# Fitting a minibinder to ClpS

A surface that mixes hydrophobic, polar and charged groups poses a chemical problem: a binder must cover the greasy patches while replacing the hydrogen bonds that polar groups give up when water leaves. Here that surface belongs to ClpS, the bacterial adapter protein of the ATP-dependent Clp protease, and the binder is a 90-residue minibinder. All structures and binding effects below are computed predictions, not measurements.

Target: MAGGADFGDGGPDGGTAVVTRTKTITKRPNLYRVLLLNDDYTPMEFVIHVVESFFQKNREEATRIMLHVHHHGVGECGIYSYEVAETKVTQVMDFARKHQHPLQCVMEKK

Starting binder: GTAEALRLIAEELRVLIEMFRNADATEEQIERVRREIRRELRKVRASTPQLAALKRAIEHLIERATQEHFLDADQRRSMRRQLERSLAQL

Predicted structure:
């Protein structure tokens, strides 16, 4: 089997649909950012605790993430597959509501 | 009321998310819907901490939804689930 026959892509349509085949081979994984949104009511210490507990950050890193959220309005806590990101969002939102804080956690495709 | 206004905005957002499934939506149509939703959202009084944070989350969703010309099924599902969580707080 000649590697060149894969294929000189310039085929006949000509056959540039072959180009499409090669692109599907190189698809990127679907990763999602999990983000916290700033609000004027959730205590800063609660945000640090959330970042430590749900995103496995140490205190120093969690404090930096909290300060970033505070100063920029939004901050990334981690990047995960769709299902893990969804679980993280749900856990954080449930935890914040249980403690009566309006903290919002969202996700978006990277 | 505030809750009814947010439910109406959520319906408009569902329409916006669906526009990104189809190649038929133009940049102008998308921006018009974005502007309308933002105008309606500004009218919502954020009288409680929960409503203020919710309004911010919806604003973030609008910004992210309008940065792309196409949303795949997972992105649409994620955005719909965010709306469901938001409305459940009402």
């Amino acid at each position: 089997m000649a590697g060149g026959a894969d294929f000189g892509d310039g085929g006949p349509d000509g056959g540039t649909a072959v180009v499409t085949r090669t692109k599907t081979i190189t698809k990127r994984p679907n990763l999602y950012r999990v983000l916290l949104l700033n609000d004027d009511y959730t205590p800063m210490e609660f945000v640090i605790h959330v970042v430590e507990s749900f995103f496995q950050k140490n205190r120093e890193e969690a404090t930096r993430i909290m300060l970033h959220v505070h100063h920029h309005g939004v901050g990334e806590c981690g990047i995960y597959s769709y299902e893990v990101a969804e679980t993280k969002v749900t856990q954080v939102m449930d935890f914040a509501r249980k403690h009566q804080h309006p903290l919002q956690c969202v996700m978006e495709k990277k | 009321g505030t809750a009814e206004a947010l439910r109406l905005i959520a319906e408009e957002l569902r329409v916006l998310i669906e526009m990104f499934r189809n190649a038929d939506a133009t940049e102008e149509q998308i921006e018009r819907v974005r502007r309308e939703i933002r105008r309606e959202l500004r009218k919502v009084r954020a009288s409680t901490p929960q409503l203020a944070a919710l309004k911010r989350a919806i604003e973030h969703l609008i910004e992210r939804a309008t940065q792309e010309h196409f949303l795949d099924a997972d992105q649409r599902r994620s955005m719909r689930r965010q709306l469901e969580r938001s409305l459940a707080q009402l």

Every mutation is made in the binder. Each mutant is compared with the parent sequence, the best design so far, and its mutation is carried forward only if it improves on that parent.

## Helix 3 and the target's strands

Problem: In which direction does H60N push binding?

Solution: Sharply downward, in the prediction. H60, on helix 3, rests against target L37, whereas the asparagine mutant cannot be placed reliably. A smaller, polar amide probably covers leucine poorly.

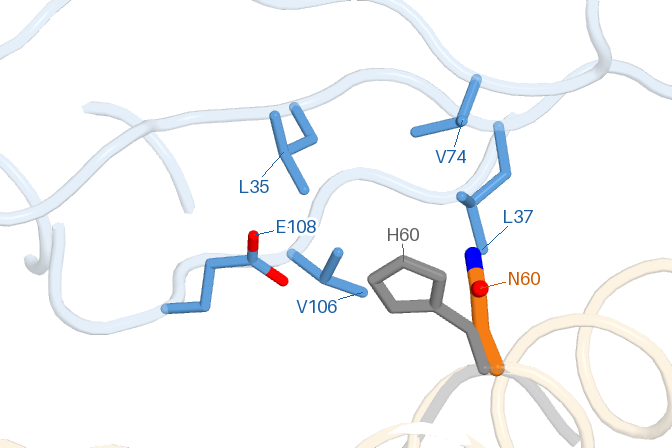
H60N overlaid on the parent's pose near target L35, L37 and V106, with the old side chain gray, the new one orange and target residues blue. Dashes in these pictures mark polar contacts in a single prediction; the description keeps to bonds found in a majority of the models.

Problem: Estimate whether H60W improves, impairs, or maintains binding.

Solution: It is predicted to improve binding greatly. Tryptophan keeps the contact with target L37 and also reaches L35, V106 and E108, although binder R64 stops packing against E108. The broad indole ring plausibly buries this mostly hydrophobic patch better than histidine or asparagine can. H60W joins the parent sequence.

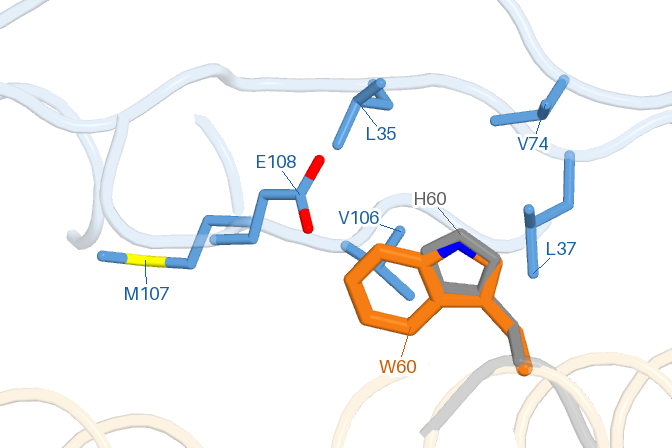
H60W with target L35, L37, V106 and E108.

## The margins of helices 3 and 4

Problem: Is the L54V mutant predicted to be the better binder here?

Solution: No, predicted comparable. On helix 3, leucine and valine alike only graze target Q104, so shortening the side chain probably matters little. Elsewhere, binder Q50 gains packing against target P102 and binder S86 a hydrogen bond to Q104, while binder D74 loses its bond to target N30.

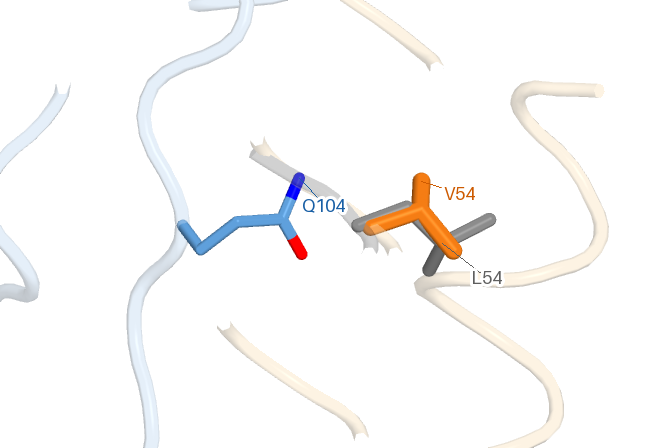
L54V beside target Q104.

Problem: In which direction does M79L push binding?

Solution: Nowhere; predicted binding stays put. Neither hydrophobic residue at this helix 4 position makes lasting contact with ClpS. The salt bridge from binder R85 to target E86 disappears at no evident cost.

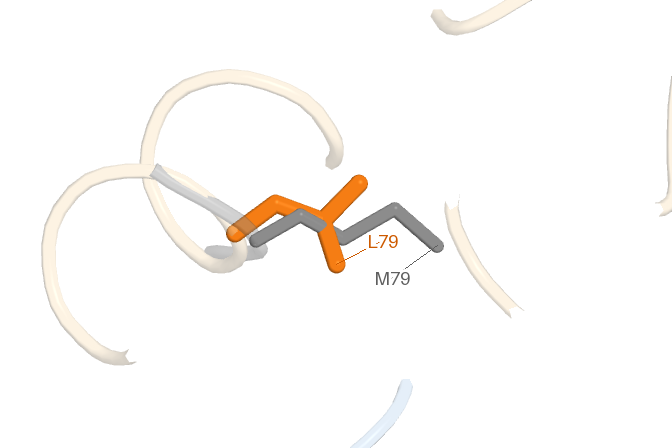
M79L, with no target residue near enough to draw.

## The target's loops and strands

Problem: Estimate whether P49Y improves, impairs, or maintains binding.

Solution: It is expected to impair binding severely. P49, on helix 3, lies against Y41 in a target loop, but tyrosine leaves the binder without a dependable placement. Either added bulk or the loss of proline's rigidity could be responsible.

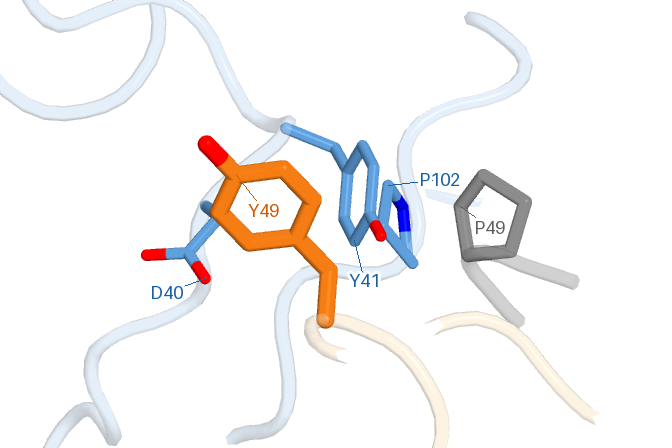
P49Y overlaid on the parent's pose near target D40, Y41 and P102.

Problem: Is Q82R predicted to make a better binder?

Solution: No, predicted far worse. Q82, on helix 4, touches target V106 and hydrogen-bonds to the backbone of M107. With arginine, the docking becomes uncertain. A longer, charged side chain may be unable to reproduce the neutral amide's fit against the strand.

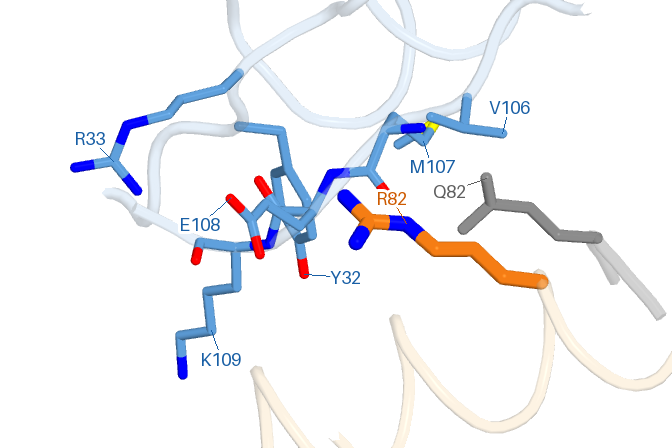
Q82R overlaid on the parent's pose near target V106, M107, E108 and K109.

Problem: In which direction does P49L push binding?

Solution: Steeply downward, as modelled. Proline's contact with target Y41 gives way to a complex with no trustworthy arrangement. Leucine is nonpolar too, so hydrophobicity alone seems insufficient here.

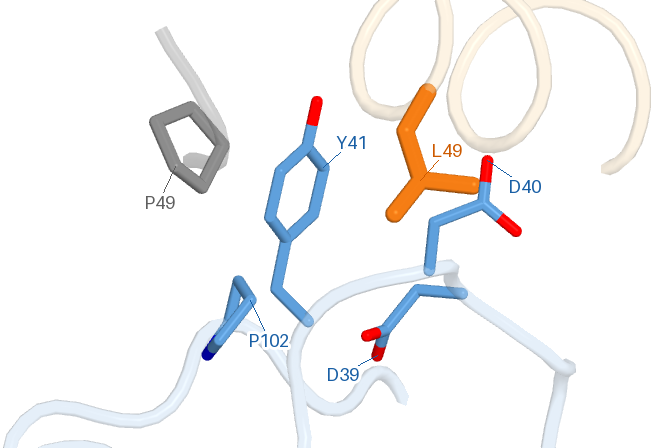
P49L overlaid on the parent's pose near target Y41 and P102.

Problem: Estimate whether A53H improves, impairs, or maintains binding.

Solution: A large impairment is predicted. The methyl group of A53, on helix 3, sits against target P102, and the histidine mutant finds no convincing fit. There is probably too little room for a ring between helix and loop.

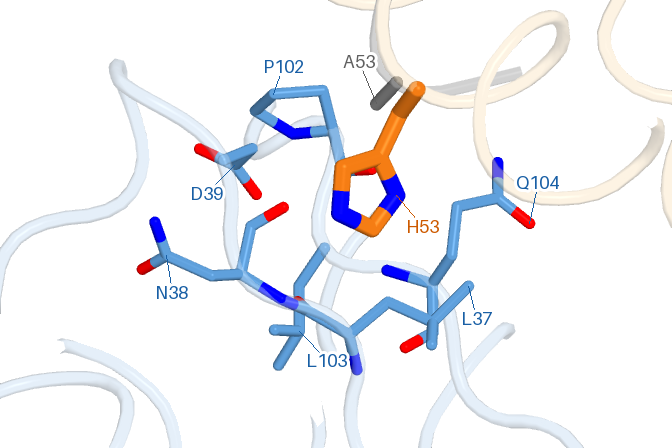
A53H overlaid on the parent's pose near target L37, P102 and Q104.

Problem: Is the P49N mutant predicted to be the better binder here?

Solution: No, predicted much worse. The binder docks differently, and N49 has no stable partner where proline had target Y41. Asparagine is fairly small, which suggests that bulk is not the whole difficulty.

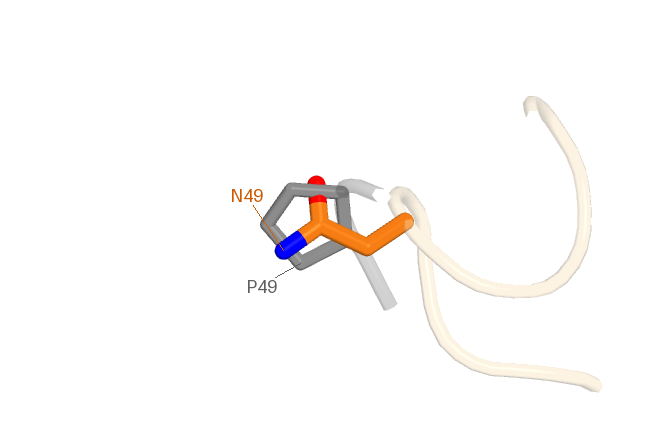
P49N, with the parent overlaid on the mutant's pose and no target residue near enough to draw.

Problem: In which direction does P49M push binding?

Solution: Far downward, by prediction. Methionine's flexible chain might seem able to replace proline against target Y41, yet no reliable complex emerges. Proline's ring, which also restrains the backbone, may supply a shape that flexibility cannot.

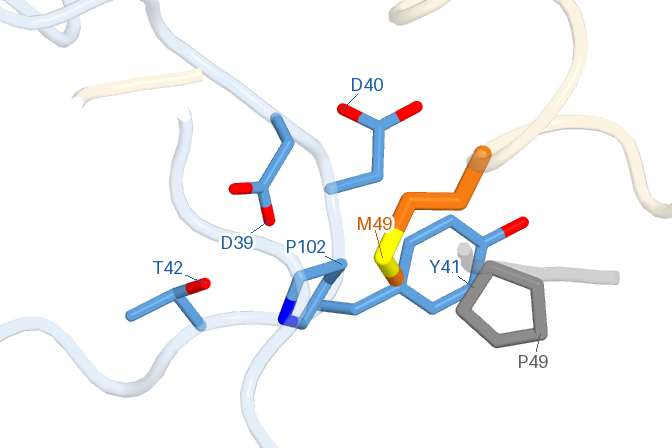
P49M overlaid on the parent's pose near target Y41, T42 and P102.

## The connecting loop and helix 4

Problem: Estimate whether H69G improves, impairs, or maintains binding.

Solution: It is predicted to improve binding. Neither residue at this loop position steadily touches ClpS. Binder R56 gains a hydrogen bond to the backbone of target N38, while binder D74 loses its bond to target N30 and binder R85 lets go of target E86 and V89. These contacts do not clearly explain the gain; glycine may let the loop turn with less strain. H69G joins H60W in the parent sequence.

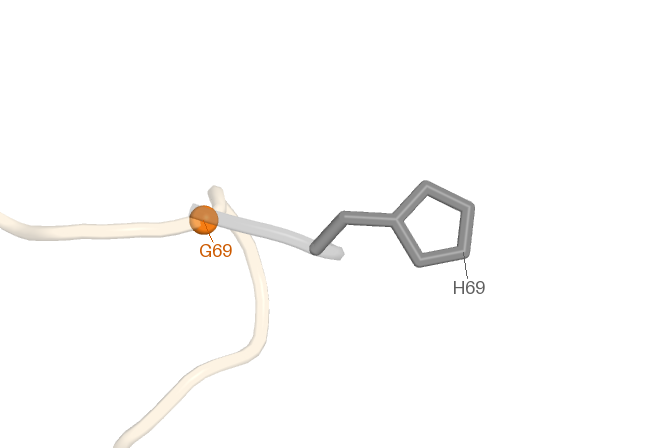
H69G, with no target residue near enough to draw.

Problem: Is S86F predicted to make a better binder?

Solution: No, predicted comparable. S86, on helix 4, has no steady partner, and phenylalanine only brushes target Q104 and V106, probably burying little. Elsewhere, binder D72 and R85 gain polar contacts with target N30 and E86, respectively, while binder S78 and R85 lose packing against target Y82 and M93.

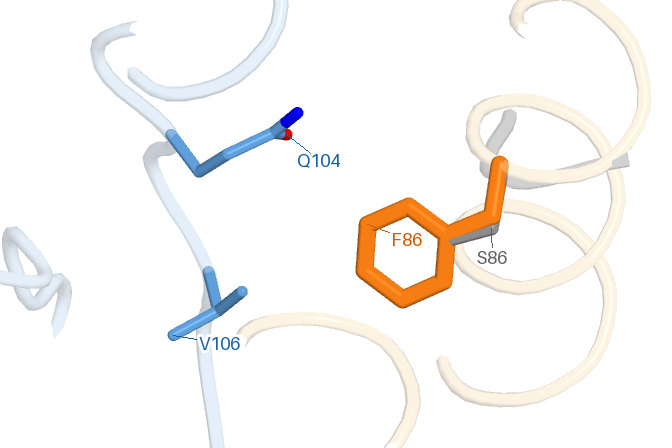
S86F beside target Q104 and V106.

Problem: In which direction does D74W push binding?

Solution: Strongly downward, as computed. D74, on helix 4, only skims target N30, Y32 and Y82. Tryptophan presses against target G11, P12 and Y82, and the binder shifts. Despite new contacts with target V106, Q104 and R97, binder R77 loses its hold on target Y82, and binder Q89 its hydrogen bond to Q104. The added packing apparently does not repay the displacement.

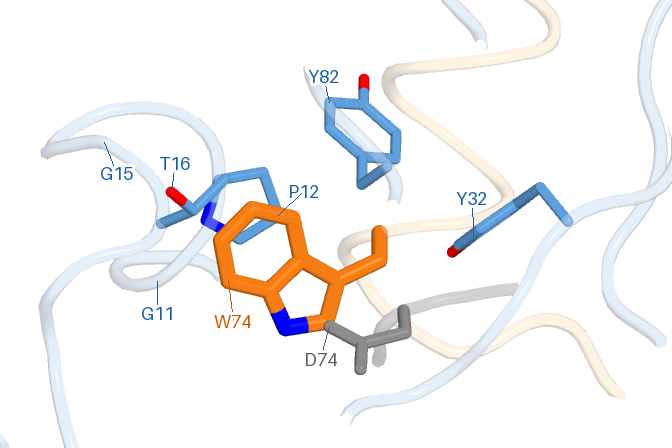
D74W near target G11, P12, Y32 and Y82, with the parent overlaid on the mutant's pose.

## Around target Y41 and Y82

Problem: Estimate whether P49V improves, impairs, or maintains binding.

Solution: It is expected to impair binding greatly. In this parent, P49 nestles against target Y41 and P102. Valine is nonpolar and similar in size, yet gives no dependable placement, again pointing to proline's ring or backbone restraint.

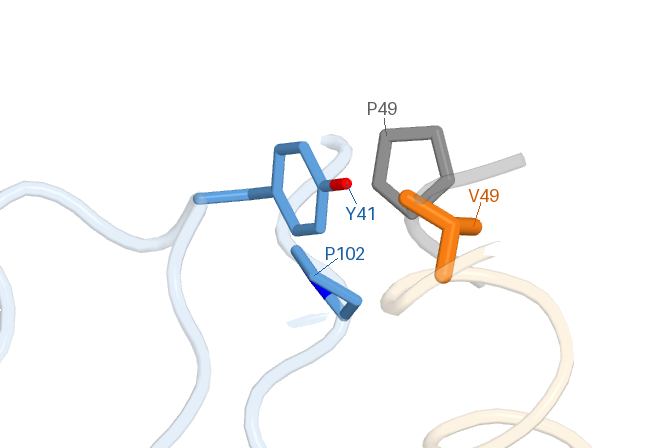
P49V overlaid on the parent's pose near target Y41 and P102.

Problem: Is the S78W mutant predicted to be the better binder here?

Solution: No, predicted far worse. S78, on helix 4, touches target Y82. Tryptophan keeps that contact and reaches target M107, but the binder moves and its Q82 loses both packing and the backbone hydrogen bond with M107. The indole seems to crowd out a better interaction.

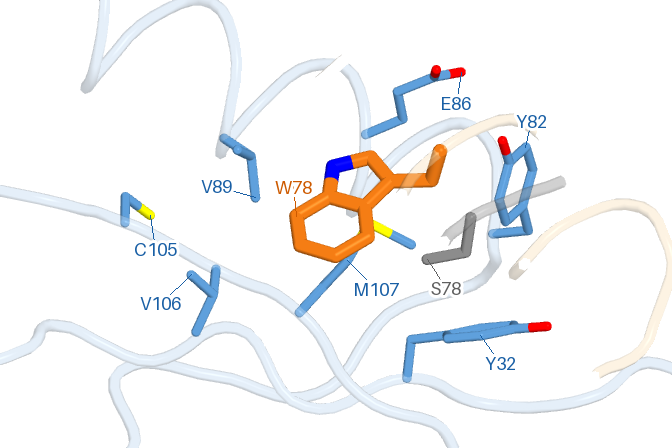
S78W with target Y32, Y82, V89 and M107.

Problem: In which direction does R81P push binding?

Solution: Nowhere much; predicted binding is about the same. R81 lies against target E86 and forms a salt bridge with it, whereas proline scarcely reaches target Y82 and E86. Binder R77 also loses its hydrogen bond to Y82. New contacts from binder D74 to target N30, Y32 and K109 may compensate, though they do not explain why helix 4 tolerates proline, usually a helix breaker.

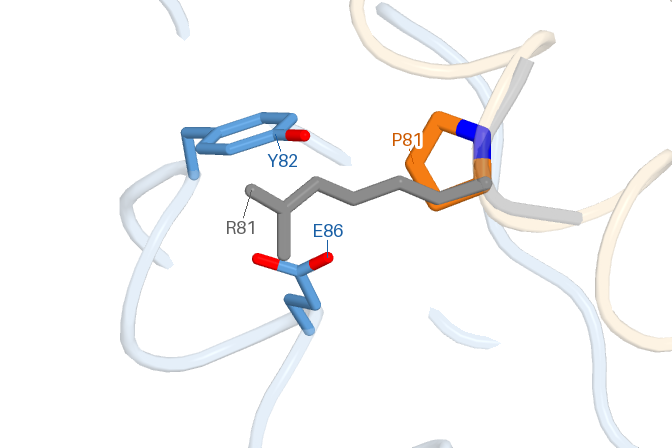
R81P beside target Y82 and E86.

## The whole interface

The best design is H60W+H69G, predicted to bind far better than the start, with a confidently modelled interface.

Final binder: GTAEALRLIAEELRVLIEMFRNADATEEQIERVRREIRRELRKVRASTPQLAALKRAIEWLIERATQEGFLDADQRRSMRRQLERSLAQL

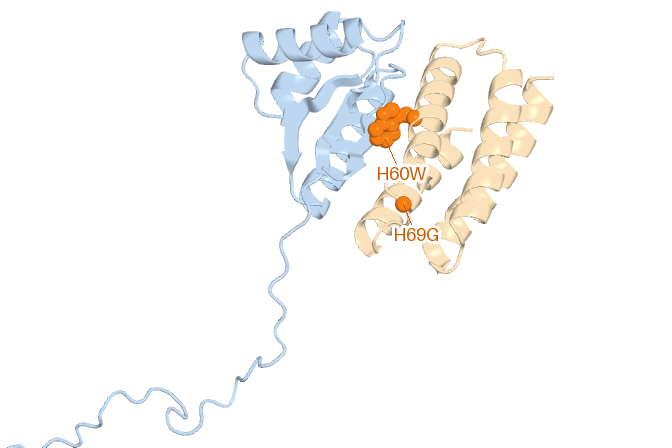
The final complex, with ClpS pale blue, the binder pale orange and the mutated positions as orange spheres.

On binder helix 3, the predictions favor a large aromatic at position 60, covering target L35, L37 and V106. They also favor proline at 49, against target Y41 and P102, and a small residue at 53. Binder R56 adds hydrogen bonds to the target backbone, and in the loop that follows, glycine is preferred to histidine at 69.

On helix 4, they favor a small side chain at 78 and glutamine at 82, bonded to the backbone of target M107. Salt bridges from binder R64 and D72 to target E108 and K109 accompany these contacts but are not tested directly, while those to target E86 appear dispensable.

The changes to avoid, by these predictions, are replacing P49, shrinking position 60 to a polar amide, putting arginine at 82, and adding bulky rings at 53, 74 or 78.